# Side-chain replacements in a minibinder designed against the enamine deaminase RidA

Target, RidA of the YjgF/YER057c/UK114 family: MKHFLLLTFLFVFNINFAQETKIKKEKWHWNNGPKQDTVIGYAQVLKVDNVLYISGAVTTELTPAGITTVYNDLKASLASYGATFANVVKENLYTTDIETMKKYNNVRKKFYNGDFPAATWVQIVQLYMPTAKLEVELVAHLPK

Starting minibinder, 65 residues: SLEEQARYFASLSREQQIDLFSEIARRNPGEKREPARQAFGNVMQSPPGDLDAARELIRALRAAQ

Modelled complex:
Amino acid sequence: MKHFLLLTFLFVFNINFAQETKIKKEKWHWNNGPKQDTVIGYAQVLKVDNVLYISGAVTTELTPAGITTVYNDLKASLASYGATFANVVKENLYTTDIETMKKYNNVRKKFYNGDFPAATWVQIVQLYMPTAKLEVELVAHLPK
Amino acid sequence: SLEEQARYFASLSREQQIDLFSEIARRNPGEKREPARQAFGNVMQSPPGDLDAARELIRALRAAQ
Repeated sequence: MKHFLLLTFLFVFNINFAQETKIKKEKWHWNNGPKQDTVIGYAQVLKVDNVLYISGAVTTELTPAGITTVYNDLKASLASYGATFANVVKENLYTTDIETMKKYNNVRKKFYNGDFPAATWVQIVQLYMPTAKLEVELVAHLPK
Repeated sequence: SLEEQARYFASLSREQQIDLFSEIARRNPGEKREPARQAFGNVMQSPPGDLDAARELIRALRAAQ
């Protein structure tokens, strides 16, 4: 009797532990690289519905040129699905030297053209690659 | 022609190439454009003036029309 009530409960409330729910994911990578997708195991851009999840761009140089390289890489990632920085809703910025990033803030601000996203800025001890000094990841929304 | 479009594209700065592709991709969403998106990824891994990469991109864009 208890097992029958449990099964009826699961059925009535559409509880299905055996059914896998999959979402449609579109992926973009730098070059045609099974290296990113299958060997290392990540997408540079992942599109789900109208949302772009953008993997971090990195530099080993905390200079205006290095920061520009990061944001140009992010620009290309956005462009892969026809987005620009105007579509960005969240920026996460990770750096080994937050004071230098504050000093050069105008370099990144230019890319947003006055339309700034929600943002988190943190100093960390180390990035995945020990020589990296800055990594920036984004979330962007395509218009419906 | 394909060659004329490829030379035009290869003549653009990197920033101009990104802006142009962003506009094309914005106007042409969907899975049928996946080959063009991948060709764009290959362009970004090549020098801006690489004519072979530009031809590959233009070919992929034309095939998706």

The site on RidA had two parts. One was a helix bearing N72, K75, A76, A79, S80 and Y81, followed by a loop from G82 to T84. The other ran from K24 through a strand (E26 to W28) into a loop (H29 to N31). The binder addressed this surface with its second and third helices.

All structures and outcomes were computed rather than measured, so every statement about binding is a prediction from a modeled interface. Each step was made on the best design so far and compared with it.

## Step 1: I18V

Binder I18, in helix 2, lay against target K75 and A76. With valine in its place, predicted binding was essentially unchanged, and isoleucine was retained. V18 still touched K75 but no longer reached A76, suggesting that this contact contributed little.

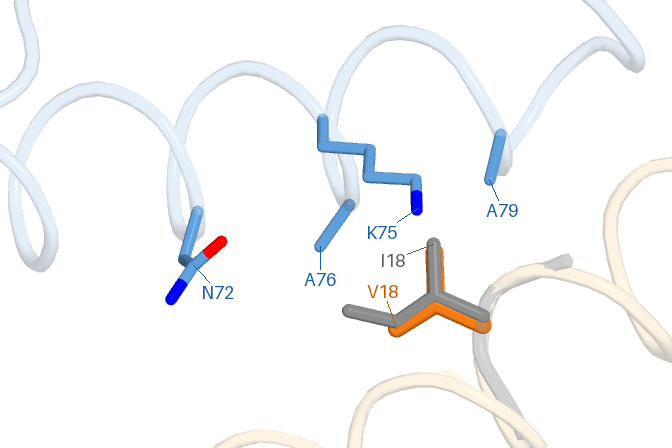
I18V, with the old side chain in gray, the new one in orange and target N72, K75, A76 and A79 in blue. Each close-up shows one of several predicted models, with close polar atoms joined by dashes; the description keeps to bonds found in a majority of the models.

## Step 2: R37L

Binder R37, in helix 3, formed a salt bridge with target E26, hydrogen-bonded through its backbone to W28 and rested on S80 and Y81. Leucine was strongly disfavored by the calculation. No reliable bound arrangement emerged, but a shorter, nonpolar side chain probably could not replace the reach and polar tip of arginine.

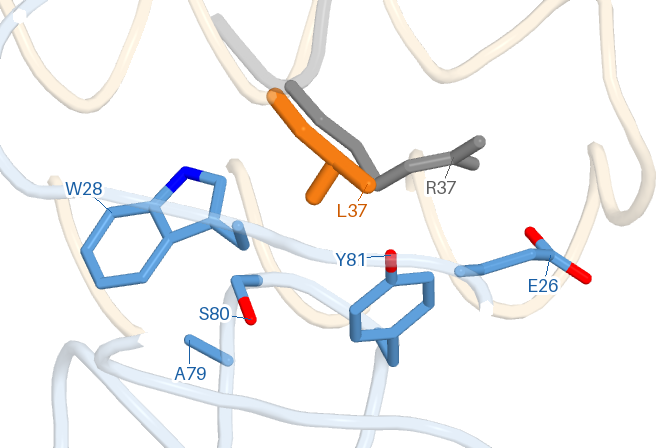
R37L overlaid on the earlier design's pose, with target E26, W28, S80 and Y81.

## Step 3: G41M

Binder G41, in helix 3, only grazed target W28, H29, W30 and N31. The methionine variant was predicted to bind far worse and could not be placed with confidence. The helix may have passed too close to this target segment to leave room for a long side chain.

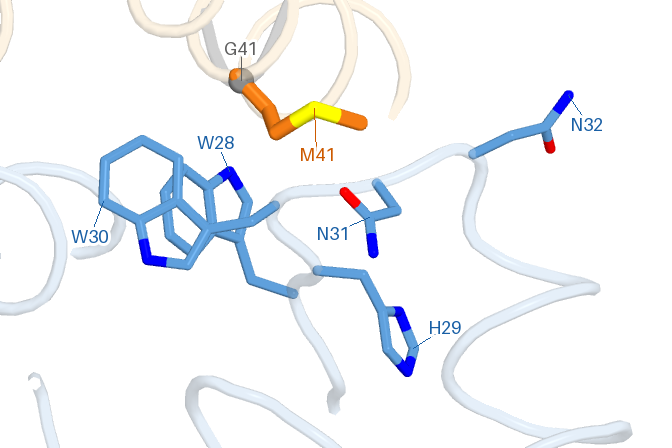
G41M beside target residues W28 to N32.

## Step 4: I18E

Glutamate replaced binder I18, the hydrophobic contact with target K75 and A76. Predicted binding was much weaker, and the modeling settled on no dependable complex. Although the nearby lysine offered an opposite charge, the cost of partly burying a carboxylate probably outweighed any attraction.

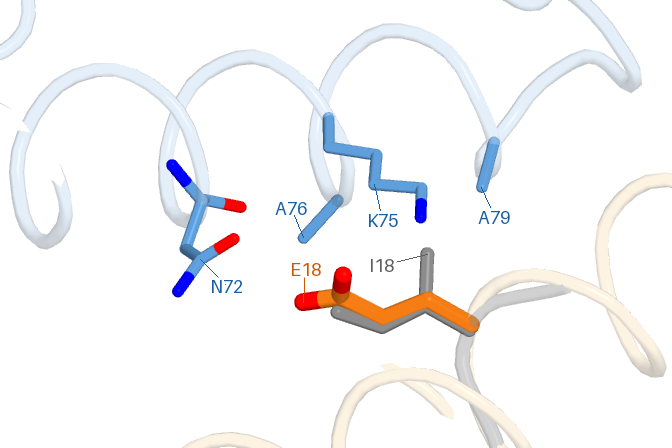
I18E overlaid on the earlier design's pose, with target N72, K75, A76 and A79.

## Step 5: F21W

Binder F21, in helix 2, covered target A79 and S80. Tryptophan underperformed in silico and was not kept. W21 stayed on A79 and hydrogen-bonded to its backbone, but left S80. Binder R37 also shifted, gaining contact with target W28 and a hydrogen bond to the S80 backbone while losing its salt bridge to E26. The larger ring may have disturbed the local fit by more than the new bonds repaid.

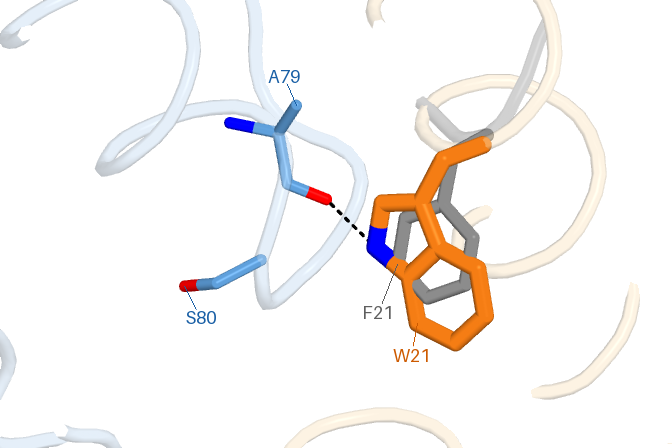
F21W with target A79 and S80.

## Step 6: S22Q

Binder S22, in helix 2, touched target A79 and hydrogen-bonded to the backbone of A83. Glutamine was expected to enhance affinity, and the variant became the best design so far. Q22 kept the A79 contact, extended over G82 and T84, and bonded to the backbone of G82 instead. Its greater length apparently let it cover more of the loop while still offering a polar group to the exposed backbone.

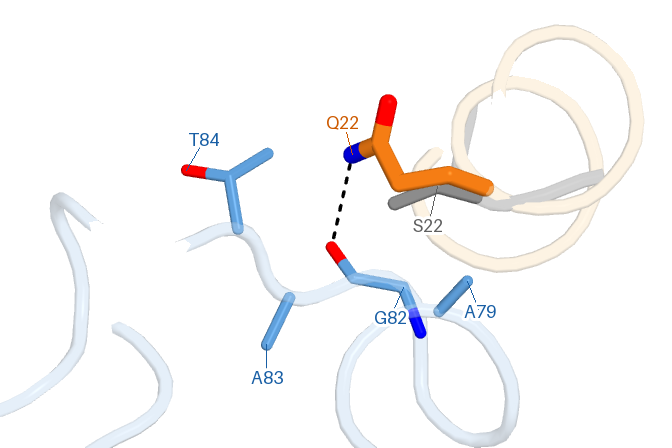
S22Q with target A79, G82, A83 and T84.

## Step 7: I18D

In the design now carrying Q22, aspartate replaced binder I18 next to target K75 and A76. The variant was predicted to bind far worse, and its position on the target was uncertain. As with glutamate, a charged group seemed poorly suited to a spot that had held a snug hydrophobic side chain.

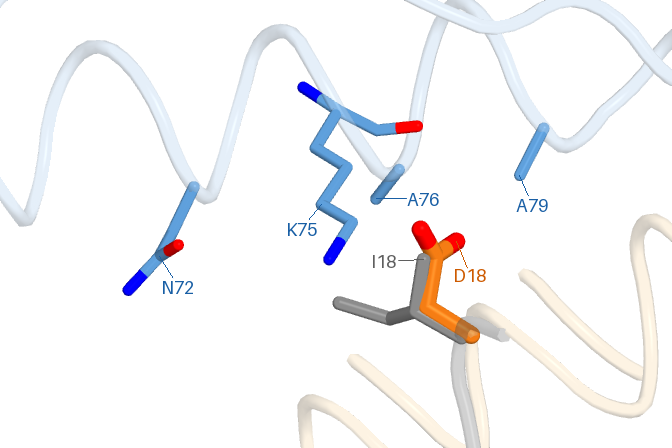
I18D overlaid on the earlier design's pose, with target N72, K75, A76 and A79.

## Step 8: E15D, Q22R and N42D

Three binder residues changed together. In helix 2, E15 had formed a salt bridge with target K75, and Q22 had engaged A79, G82 and T84. In helix 3, N42 had rested on target N31. The combination was disfavored by the calculation, and none of it was carried forward.

D15 kept the salt bridge, D42 stayed on N31, and R22 preserved the glutamine's contacts while adding A83. However, binder F21 lost contact with target A79, and binder R26 with target G82. Those losses may have mattered, but the outcome could not be assigned to any one replacement.

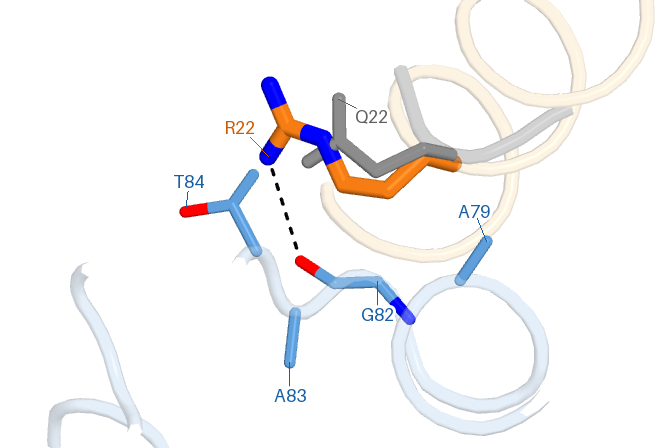
Q22R with target A79, G82, A83 and T84.

## Step 9: I18L

Binder I18, against target K75 and A76, was exchanged for its isomer leucine. This was expected to reduce affinity sharply, and no trustworthy complex was obtained. Hydrophobicity alone therefore seemed insufficient. Isoleucine and the tolerated valine both branch at the β-carbon, whereas leucine, glutamate and aspartate do not, which pointed to a need for bulk close to the backbone.

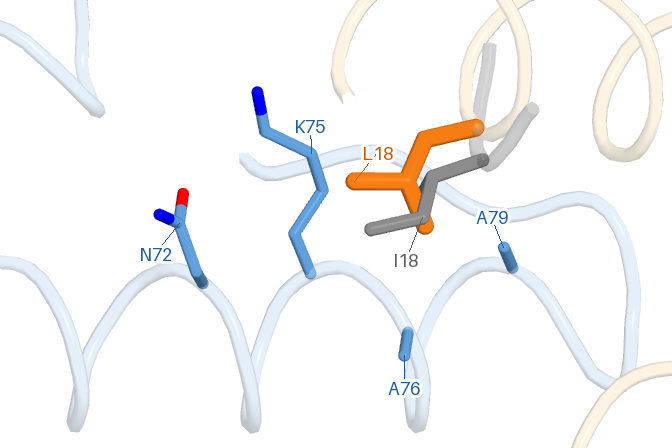
I18L with target N72, K75, A76 and A79.

## Step 10: R33M, F40W and L61V

Binder F40, in helix 3, sat among target W28, A76, A79 and S80, while binder R33 (helix 3) and L61 (helix 4) had no persistent contact with the target. The triple variant outperformed the best design so far in silico, and all three replacements were carried forward.

W40 remained against W28, A76 and S80, gave up A79 and hydrogen-bonded to the backbone of A76. M33 and V61 stayed out of the interface. Binder R37 lost its salt bridge with target E26 and its packing against S80, but gained a hydrogen bond to the S80 backbone. The indole NH, a donor that phenylalanine lacks, offered a plausible explanation, although no variant separated F40W from the other two replacements.

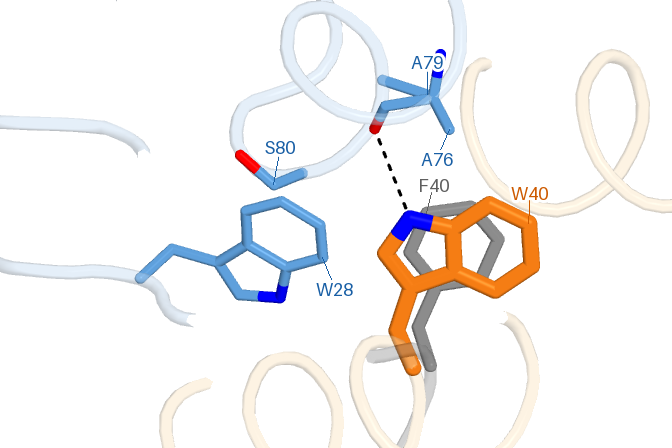
F40W with target W28, A76, A79 and S80.

## Step 11: G41W

Tryptophan replaced binder G41, which had lightly brushed target W28 through N31. Predicted binding was far weaker, with no well-defined bound position. Together with the methionine result, this suggested that bulk here blocked the close approach of helix 3.

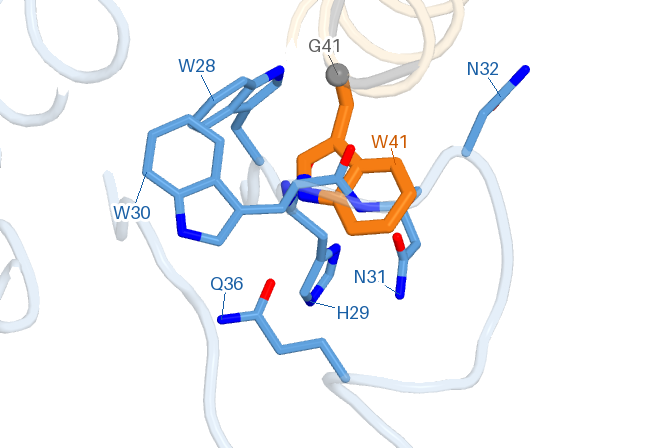
G41W overlaid on the earlier design's pose, with target W28 to N32 and Q36.

## Step 12: R37M

Binder R37 now touched target Y81, bonded to the backbone of S80 and used its own backbone to bond to W28. Methionine underperformed by a wide margin in silico. M37 kept the bond to W28 and lay against W28 and Y81, but the S80 bond disappeared. Binder E34 also ceased to sit near the like-charged target E26, which evidently did not compensate. As with leucine, nonpolar packing seemed a poor substitute for arginine's charged end.

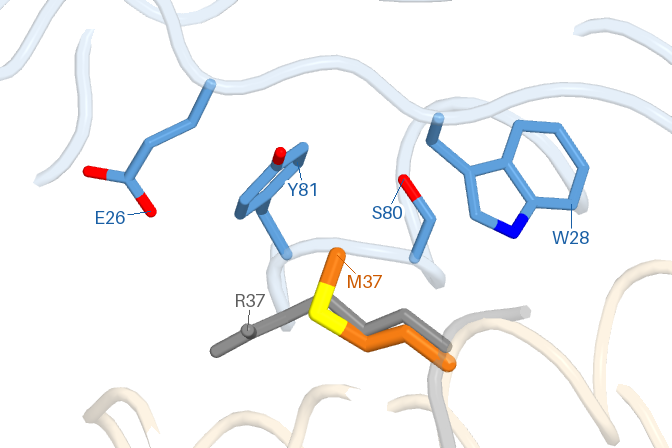
R37M with target E26, W28, S80 and Y81.

## Step 13: E56L

Binder E56, in helix 4, made no lasting contact with the target. Leucine there was strongly disfavored by the calculation, and the binder could not be positioned reliably. The interface contacts did not explain this result; an effect on the binder's own fold was one possibility.

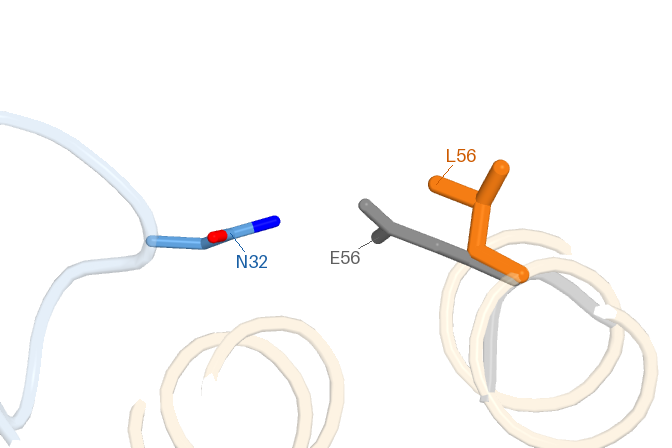
E56L overlaid on the earlier design's pose, with target N32.

## Step 14: S46A

Binder S46, in the loop after helix 3, had no regular partner on the target. The alanine variant was predicted to bind better and became the best design so far. A46 did not engage the target either, so the benefit was presumably indirect, perhaps through the shape of the loop.

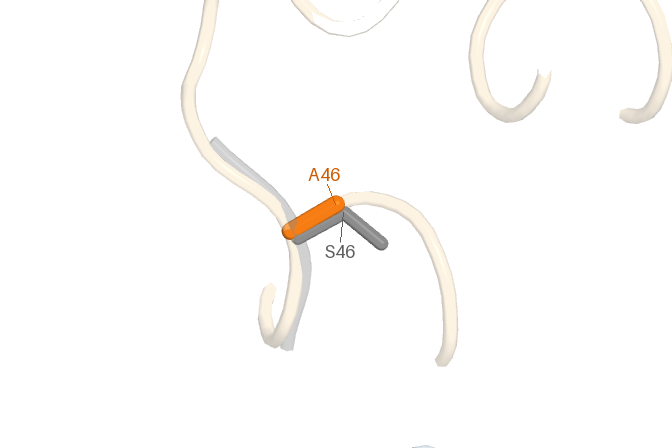
S46A, with no target residue near enough to be drawn.

## Step 15: R37Q

In the design carrying A46, binder R37 held its hydrogen bonds with target W28 and S80 and leaned on S80 and Y81. Glutamine was expected to reduce affinity greatly. Q37 preserved both bonds and the Y81 contact, losing only the packing against S80. That small difference hardly accounted for so large an effect, but all three replacements at this position shortened the side chain and removed its positive charge, suggesting that one or both properties mattered.

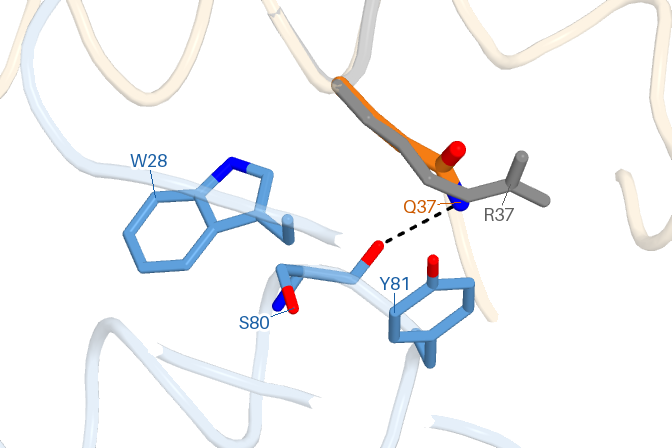
R37Q, with the old binder overlaid on the new pose, beside target W28, S80 and Y81.

## Step 16: E31D

Binder E31, in helix 3, formed a salt bridge with target K24. Aspartate left predicted binding about the same, so glutamate stayed. D31 maintained the bridge while coming near the negatively charged target E26. Either acid appeared able to pair with the flexible lysine.

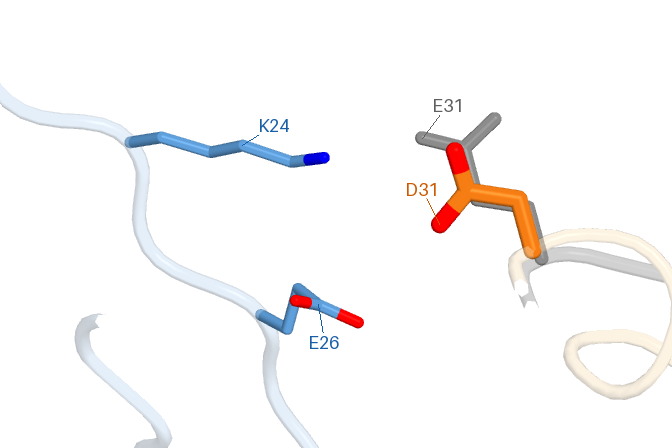
E31D with target K24 and E26.

## Step 17: N42L

Binder N42, in helix 3, rested against target N31. With leucine, predicted binding was much weaker, and the replacement was dropped. L42 still touched N31, so the contacts gave no clear cause. A small polar amide may simply have suited this polar stretch of the target better.

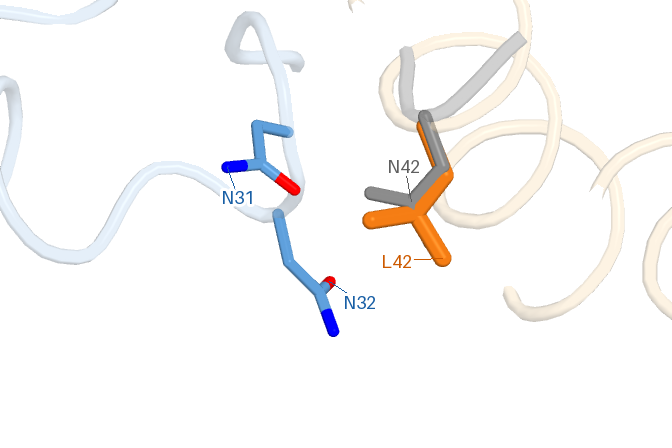
N42L with target N31 and N32.

## The resulting design: S22Q, R33M, F40W, S46A and L61V

The best design overall came from step 14. It was predicted to bind far better than the starting design, and its interface was modeled with confidence.

Final sequence: SLEEQARYFASLSREQQIDLFQEIARRNPGEKMEPARQAWGNVMQAPPGDLDAARELIRAVRAAQ

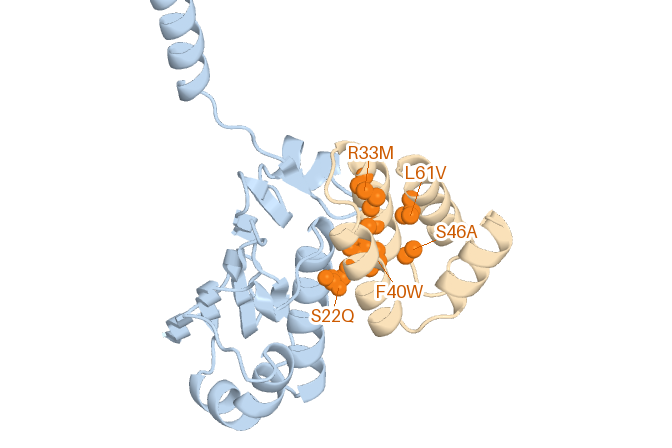
The whole final complex, with the target in pale blue, the binder in pale orange and the side chains that differ from the start as orange spheres.

## What the predictions favored against RidA

Along binder helix 2, the predictions favored a β-branched hydrophobic residue at position 18 against target K75 and A76, phenylalanine over tryptophan at 21 against A79 and S80, and glutamine at 22 to reach the loop from G82 to T84. Binder D19 paired with target K75 and binder R26 touched G82, though neither was varied.

Along helix 3, they favored arginine at 37 beside target W28, S80 and Y81, even without a salt bridge to E26. Position 40 carried a large aromatic ring spanning target W28 and the helix, with tryptophan favored in combination with M33 and V61. Glycine suited position 41, whose backbone bonded to that of target N31 in the final model. Asparagine suited 42, and either acid served at 31 opposite target K24. Binder M44 and Q45 covered target W30 but were not tested.

The calculations argued against acids or leucine at binder position 18, shorter neutral residues at 37, bulk at 41 and leucine at 42. They also favored alanine over serine at 46 and glutamate over leucine at 56, so positions outside the interface could not be assumed free to change.